Designing a minibinder against the flagellar chaperone FliS

The target is FliS from Gammaproteobacteria, a secretion chaperone that holds flagellin before its export. The site is a largely helical surface with nonpolar side chains at its centre and polar ones around them. A 92-residue minibinder meets it mainly through the binder's third helix.

Target sequence: MSQFISSGRSNRYSTMQVANMYNYDALNEYQQIDIQSKVSNSTPHSLVSMLLQGVLDKLAKASGAIQRKDIAERGQAISESIRIIDNLRASLDLVSGGTIATGLASLYDYMERRLVEANAQSNEQIVEEVVTLINEIKSAWDTISTKQPQ

Starting binder sequence: MSIPERILSLSPEEFERKIERLAERLSGPGQLFVAQAIIVRLMQRYGIGVSEDDLAAMLQEALDEARENMSPEEFERFMRDLREVFFGPDDD

Backbone model:
Amino acid sequence: MSQFISSGRSNRYSTMQVANMYNYDALNEYQQIDIQSKVSNSTPHSLVSMLLQGVLDKLAKASGAIQRKDIAERGQAISESIRIIDNLRASLDLVSGGTIATGLASLYDYMERRLVEANAQSNEQIVEEVVTLINEIKSAWDTISTKQPQ
Amino acid sequence: MSIPERILSLSPEEFERKIERLAERLSGPGQLFVAQAIIVRLMQRYGIGVSEDDLAAMLQEALDEARENMSPEEFERFMRDLREVFFGPDDD
């Protein structure tokens, strides 16, 4: 796990660089709900993409709960989204992941602080800000393709 | 003007167009640079904890990493693609 002091003979596919940014044992804890029924080809890239989509799903529930003034559902949905973001942040490999992992950690920290504020104020505009940021991170992540080289 | 400085100087709309074209042209290790550039621009937009000099240094480090992970021929094509997209004719 911590053996990459030397960059040896690594073939640097995009997928291998992505694998170095996250600790996939931690990520798999979230995925275990769907492992046997939905995700049969769990690449490191797809695991992170699924978690980012999970945040979006919880934030959509939070927005709906805010509109209906459902305080219990709002709090639960926001707490669940923060839990996913915190798992993504805690799973970053700041040693092997370099500057992009450090940047992602800062962005995740910002999002968690904003979501705590959104919950305290019942503020859908802050939820929307975080939705936008997650979508942009997911777009960057999904841009890292596993297509065969030309 | 360096490629990092150019990337950081673009308007949000210009960056989106150029990074999308770059992502379509690159493969393999080059796509990691695309993701890194997007993340650095997000940090710039939200003003999170870094100066413009730090952002440029992060992008330069990403270029140095690309050089380490590519053959000389691959890196030369990669740099040519970067220059063409960021400094070449716009699609405006």

Every structure and every effect on binding here is a computed prediction, not a measurement. Each variant is made from the running best, initially the starting binder, and compared with it. Changed residues always belong to the binder, and the residues they touch belong to the target.

1. Problem: Could tyrosine in place of Gln36, valine in place of Arg45 and lysine in place of Glu65 boost predicted binding? Gln36 rests on the target's Ile100, Arg45 forms a salt bridge with Glu136, and Glu65, in helix 4, grazes Gln17. Solution: No, they are predicted to reduce binding sharply, and no reliable complex emerges. Valine cannot keep the salt bridge and tyrosine may crowd Ile100, but the changes cannot be judged separately.

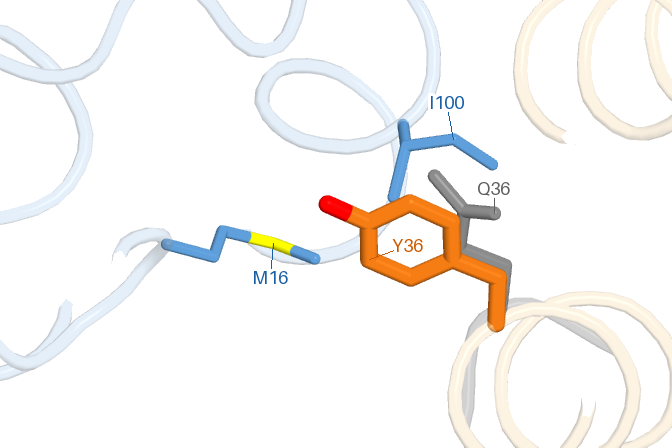
Tyrosine in place of Gln36 near the target's Met16 and Ile100, with the old side chain gray, the new one orange and target residues blue. These views use one predicted model apiece and draw its polar contacts as dashes; the description keeps to bonds found in a majority of the models.

2. Problem: What is the expected affinity change with isoleucine in place of Gln31, phenylalanine in place of Gln36 and glycine in place of Glu61? Gln31 hydrogen-bonds to the backbone of the target's Ser145, Gln36 meets Ile100, and Glu61 brushes Thr99. Solution: A large decrease, with the binder's placement uncertain. Losing a hydrogen-bonding side chain, adding a ring beside Ile100 and loosening helix 4 with glycine could each contribute.

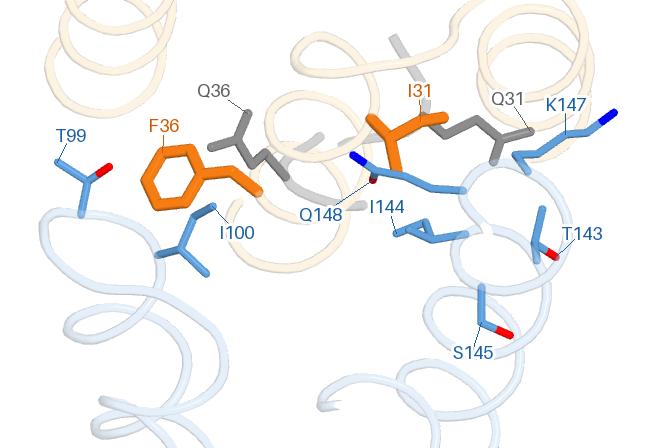
Isoleucine in place of Gln31 and phenylalanine in place of Gln36, with target residues including Ile100, Thr143 and Ser145.

3. Problem: Would you expect histidine in place of Tyr46 to help the binder engage the target? The tyrosine, late in helix 3, lies against the target's Tyr110 and Leu133. Solution: No, it should hinder engagement. The prediction settles on no trustworthy arrangement. A smaller, more polar ring probably covers these hydrophobic neighbours less well.

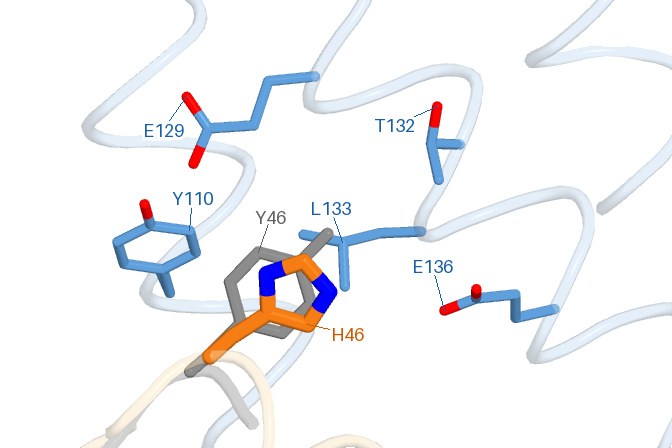
Histidine in place of Tyr46, near the target's Tyr110, Glu129 and Leu133.

4. Problem: Could arginine in place of Gln31, phenylalanine in place of Leu32 and aspartate in place of Glu74 strengthen modelled binding? Gln31 bonds to the target's Ser145 backbone, Leu32 touches Gln17, and Glu74, in helix 5, has no lasting contact. Solution: Yes, they are predicted to boost binding, and this variant becomes the running best. Arg31 lies against Thr143 and hydrogen-bonds to its backbone. Phe32 keeps Gln17 and adds Met21 and Ile144, while the binder's Pro29 reaches Tyr13. Asp74 stays clear of the target, so the first two changes are the likelier contributors, though neither is isolated.

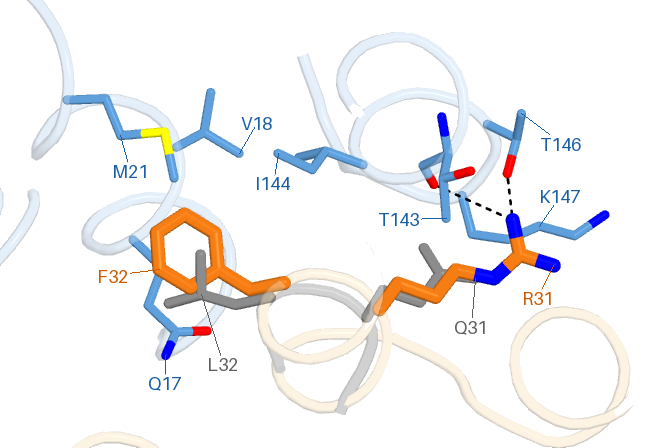
Phenylalanine in place of Leu32 and arginine in place of Gln31, with the target's Gln17, Met21, Thr143 and Ile144.

5. Problem: How is affinity expected to respond to tryptophan in place of Phe32, phenylalanine in place of Ile38 and tryptophan in place of Met43? Phe32 touches the target's Gln17, Met21 and Ile144, Ile38 sits on Ala140, and Met43 covers Gly103 and Leu107. Solution: With a large decrease, and no dependable binding mode. Alanine and glycine let a partner helix come close, so larger rings facing them may force the helices apart. No single change can be blamed.

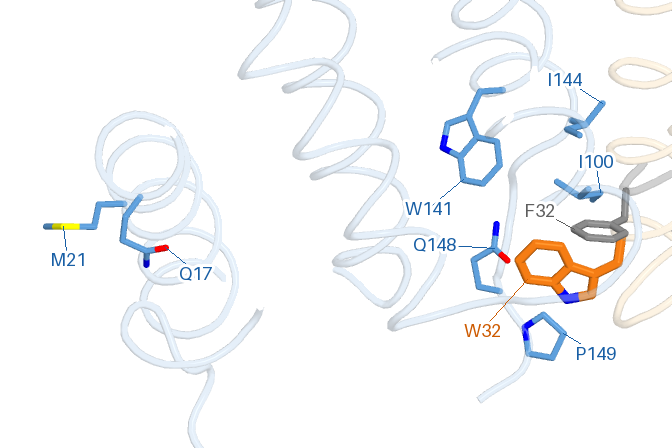
Tryptophan in place of Phe32, with target residues including Gln17, Met21 and Ile144.

6. Problem: Would you expect leucine in place of Arg31 to help engagement? The arginine leans on the target's Thr143 and bonds to its backbone. Solution: No, it should hinder it. Leu31 touches Lys147 instead, while the binder's Phe32 loses Ile144 and its Val34 loses Thr143. Leucine's side chain cannot donate a hydrogen bond, which suggests that arginine's bond holds this end of the helix in place.

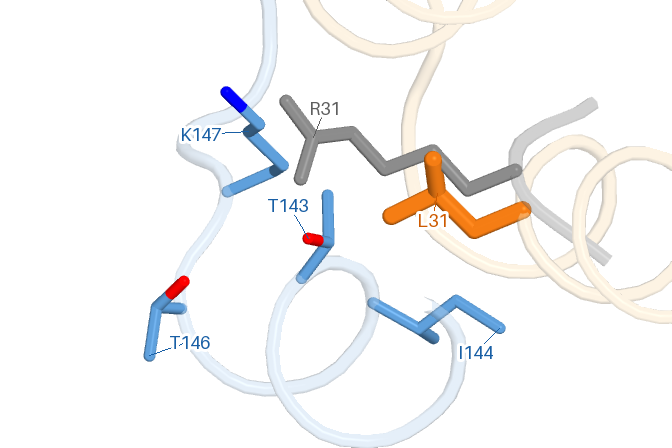
Leucine in place of Arg31, near the target's Thr143, Ile144 and Lys147.

7. Problem: Could arginine in place of Tyr46 boost predicted binding? In the running best, the tyrosine contacts the target's Tyr110, Glu129 and Leu133. Solution: No, it is predicted to reduce binding greatly. Arg46 keeps only Leu133 and the binder shifts, its Phe32 leaving Gln17 and Met21 and its Ile39 leaving Ile100. Despite the acidic Glu129 nearby, a flexible, charged chain seems a poor substitute for a broad ring.

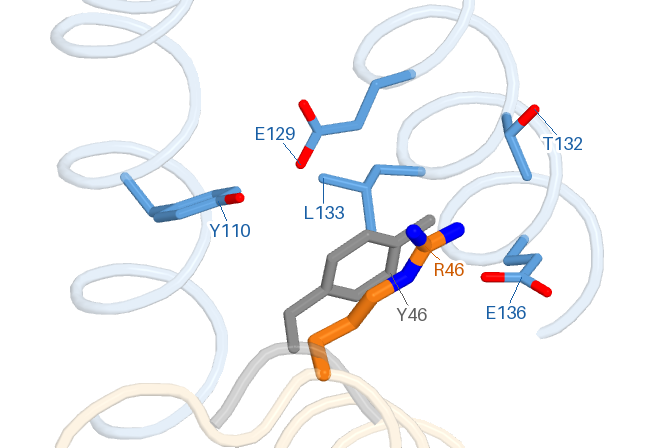
Arginine in place of Tyr46, near the target's Tyr110, Glu129 and Leu133.

8. Problem: What affinity change is expected with methionine in place of Gln36, which rests on the target's Ile100? Solution: A large decrease, with no credible docking. Methionine might seem a natural partner for isoleucine, yet it fares poorly here, as did the variants carrying rings at this position. Space may matter more than hydrophobicity.

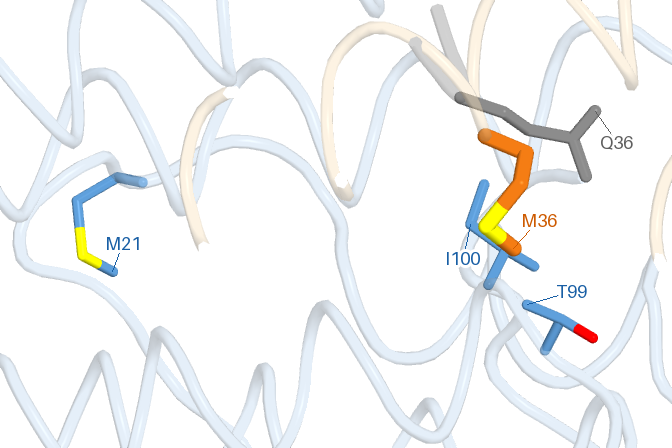
Methionine in place of Gln36, near the target's Met21, Thr99 and Ile100.

9. Problem: Would you expect phenylalanine in place of Tyr46 to help? The tyrosine lies against the target's Tyr110, Glu129 and Leu133. Solution: No, it should hinder engagement. Phe46 touches the same residues, so the contacts do not explain the loss. The missing hydroxyl may suit the polar edge near Glu129.

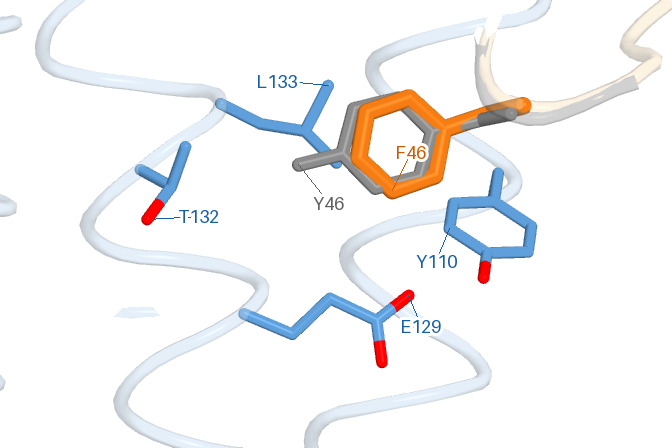
Phenylalanine in place of Tyr46, near the target's Tyr110, Glu129 and Leu133.

10. Problem: Could methionine in place of Ala35, aspartate in place of Met43 and leucine in place of Ile48 tighten modelled binding? Ala35 faces the target's Ala140 and Ile144, Met43 covers Gly103 and Leu107, and Ile48, in the loop after helix 3, meets Ser106, Leu107 and Tyr110. Solution: No, they are expected to weaken it. Met35 meets Ile100 and Trp141 instead, Asp43 keeps only Gly103, and Leu48 retains isoleucine's partners. The binder shifts, losing its Arg31 bond to Thr143 and its contacts from Pro29 to Tyr13 and Phe32 to Gln17. Bulk at 35 and charge at 43 are both plausible causes.

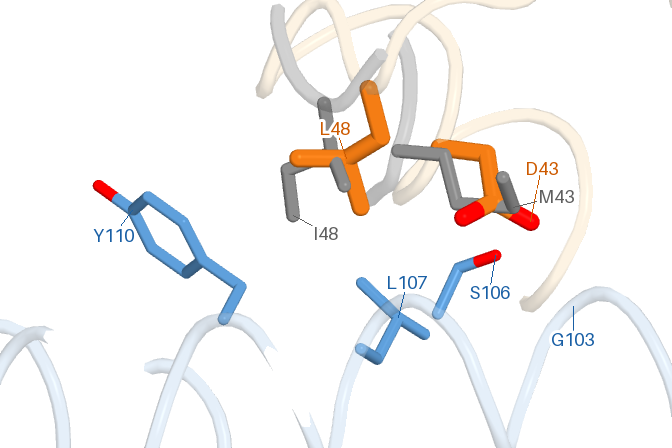
Leucine in place of Ile48 and aspartate in place of Met43, with the target's Gly103, Ser106, Leu107 and Tyr110.

11. Problem: What is the expected effect on affinity of phenylalanine in place of Ile48, leucine in place of Met70 and lysine in place of Ser71? Ile48 touches the target's Ser106, Leu107 and Tyr110, while the other two, in a later loop, make no persistent contact. Solution: A large decrease. Phe48 keeps the same partners, Leu70 just brushes Tyr13, and Lys71 finds no steady partner. These contacts leave the drop unexplained.

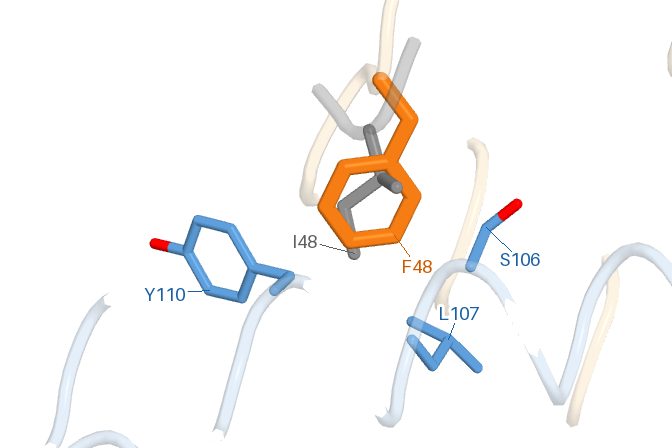
Phenylalanine in place of Ile48, beside the target's Ser106, Leu107 and Tyr110.

12. Problem: Would you expect histidine in place of Leu42 to help the binder engage? This helix 3 leucine nestles among the target's Leu107, Leu133 and Glu136. Solution: No, it should hinder engagement severely, and the predicted complex is unreliable. A flat, polar ring probably fits badly between the target's leucines.

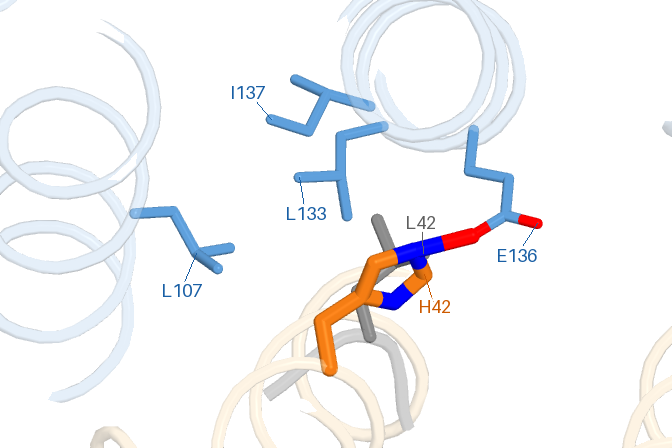
Histidine in place of Leu42, among the target's Leu107, Leu133, Glu136 and Ile137.

13. Problem: Could glutamine in place of Met43, glutamate in place of Arg45 and tryptophan in place of Ile48 boost predicted binding? Met43 covers the target's Gly103 and Leu107, Arg45 pairs with Glu136, and Ile48 meets Ser106, Leu107 and Tyr110. Solution: No, they are expected to reduce it greatly. The binder shifts, with Gln43 keeping methionine's partners, Glu45 losing steady contact, and Trp48 touching Tyr110 and Arg113. Trading a salt bridge for like charges may hurt, as may the bulky tryptophan, but their shares are unknown.

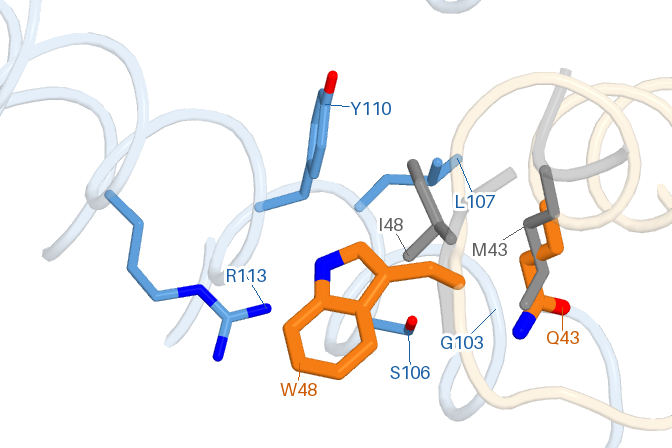
Tryptophan in place of Ile48 and glutamine in place of Met43, with target residues including Gly103, Leu107, Tyr110 and Arg113.

14. Problem: What affinity change is expected with tyrosine in place of Leu42, which sits among the target's Leu107, Leu133 and Glu136? Solution: A large decrease, with no convincing placement of the binder. Together with the histidine result, this suggests a snug space that suits an aliphatic side chain better than a polar ring.

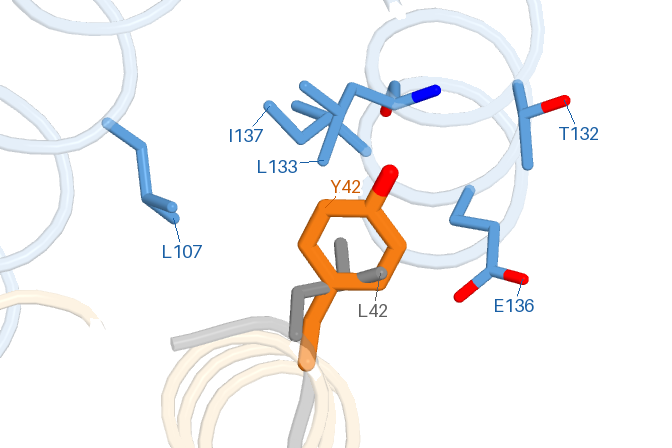
Tyrosine in place of Leu42, among the target's Leu107, Leu133, Glu136 and Ile137.

15. Problem: Would you expect alanine in place of Phe32 to aid engagement? The ring contacts the target's Gln17, Met21 and Ile144. Solution: No, it should hinder it. Ala32 only skims Val18 and Ile144. The ring probably contributes by filling the space between the target's early segment and its last helix.

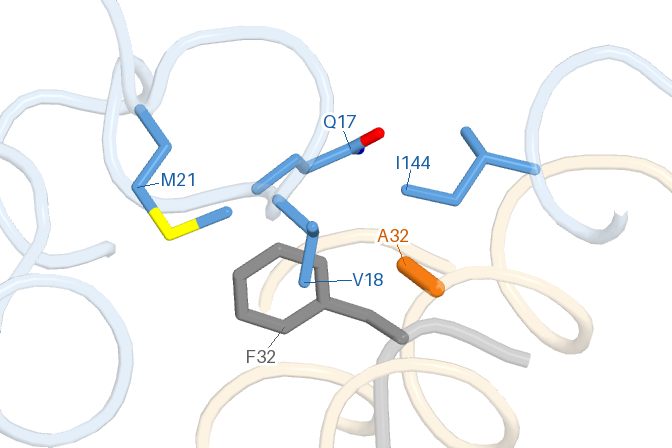
Alanine in place of Phe32, near the target's Gln17, Val18, Met21 and Ile144.

16. Problem: Could alanine in place of Arg31, which bonds to the backbone of the target's Thr143, boost modelled binding? Solution: No, it is predicted to reduce binding sharply. Ala31 touches Lys147, and the backbone of the binder's Ala23 gains a hydrogen bond to that lysine. As with leucine, contact with Lys147 apparently cannot replace the hold on Thr143.

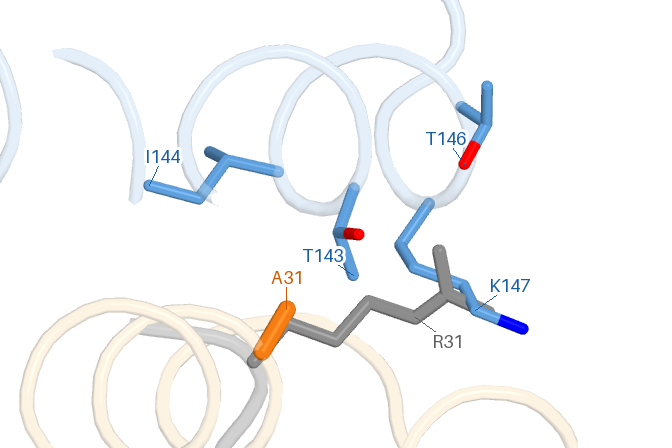
Alanine in place of Arg31, near the target's Thr143, Ile144 and Lys147.

17. Problem: What is the expected affinity change with glycine in place of Gln36, which rests on the target's Ile100? Solution: A large increase, making this variant the running best. Gly36 hardly meets Ile100, but the binder's Ala35 now reaches it, and in helix 4 Ala62 gains Thr99 and Glu65 gains Gly98. The binder's Pro29 loses Tyr13 and its Ile39 loses Ile100. Although glycine usually destabilizes helices, removing this side chain probably lets the binder settle closer, consistent with the poor showing of bulky replacements.

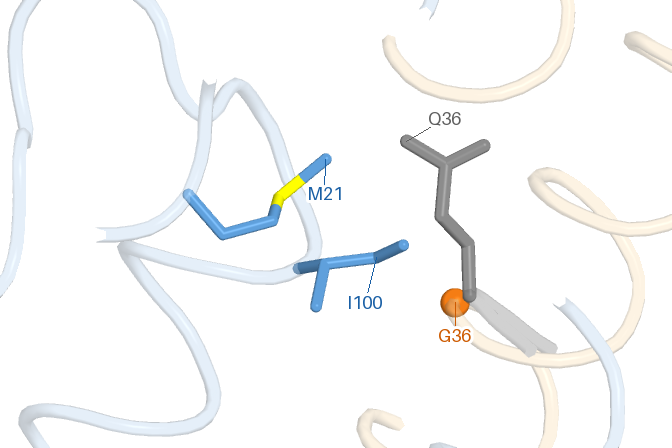
Glycine in place of Gln36, near the target's Met21 and Ile100.

The best design overall is variant 17, which carries Arg31, Phe32 and Asp74 from variant 4, plus Gly36. It is predicted to bind far better than the starting binder, with a confidently modelled interface.

Final binder sequence: MSIPERILSLSPEEFERKIERLAERLSGPGRFFVAGAIIVRLMQRYGIGVSEDDLAAMLQEALDEARENMSPEDFERFMRDLREVFFGPDDD

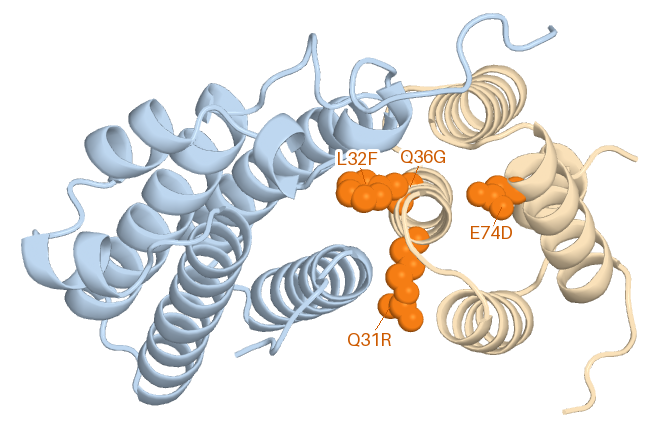
The final complex, with the target pale blue, the binder pale orange and side chains that differ from the start as orange spheres.

What does this target want from a binder? The predictions favor a close-fitting helix with glycine at binder position 36, leaving room for the target's Ile100. At one end they favor Arg31, bonded to the target's Thr143 backbone, and Phe32, set among Met16, Gln17, Met21, Ile100 and Ile144. Further along they favor Leu42 between the target's Leu107 and Leu133, and Tyr46, hydroxyl included, against Tyr110, Glu129 and Leu133.

The binder's nonpolar Val34, Ala35, Ile38, Ile39, Met43 and Ile48 complete the modelled core, and its Arg45 pairs with the target's Glu136. Its helix 4 adds Met58, Ala62 and a hydrogen-bonding Glu65 at the target's Thr99, while binder residues 68 to 71 reach the target's Arg12, Tyr13 and Met16. None of these positions was changed alone, so their preferences are less certain.

The predictions argue against bulk at binder position 36, leucine or alanine at 31, alanine at 32, polar rings at 42, and histidine, arginine or phenylalanine at 46. More tentatively, they discourage enlarging the core side chains or giving up the salt bridge at 45.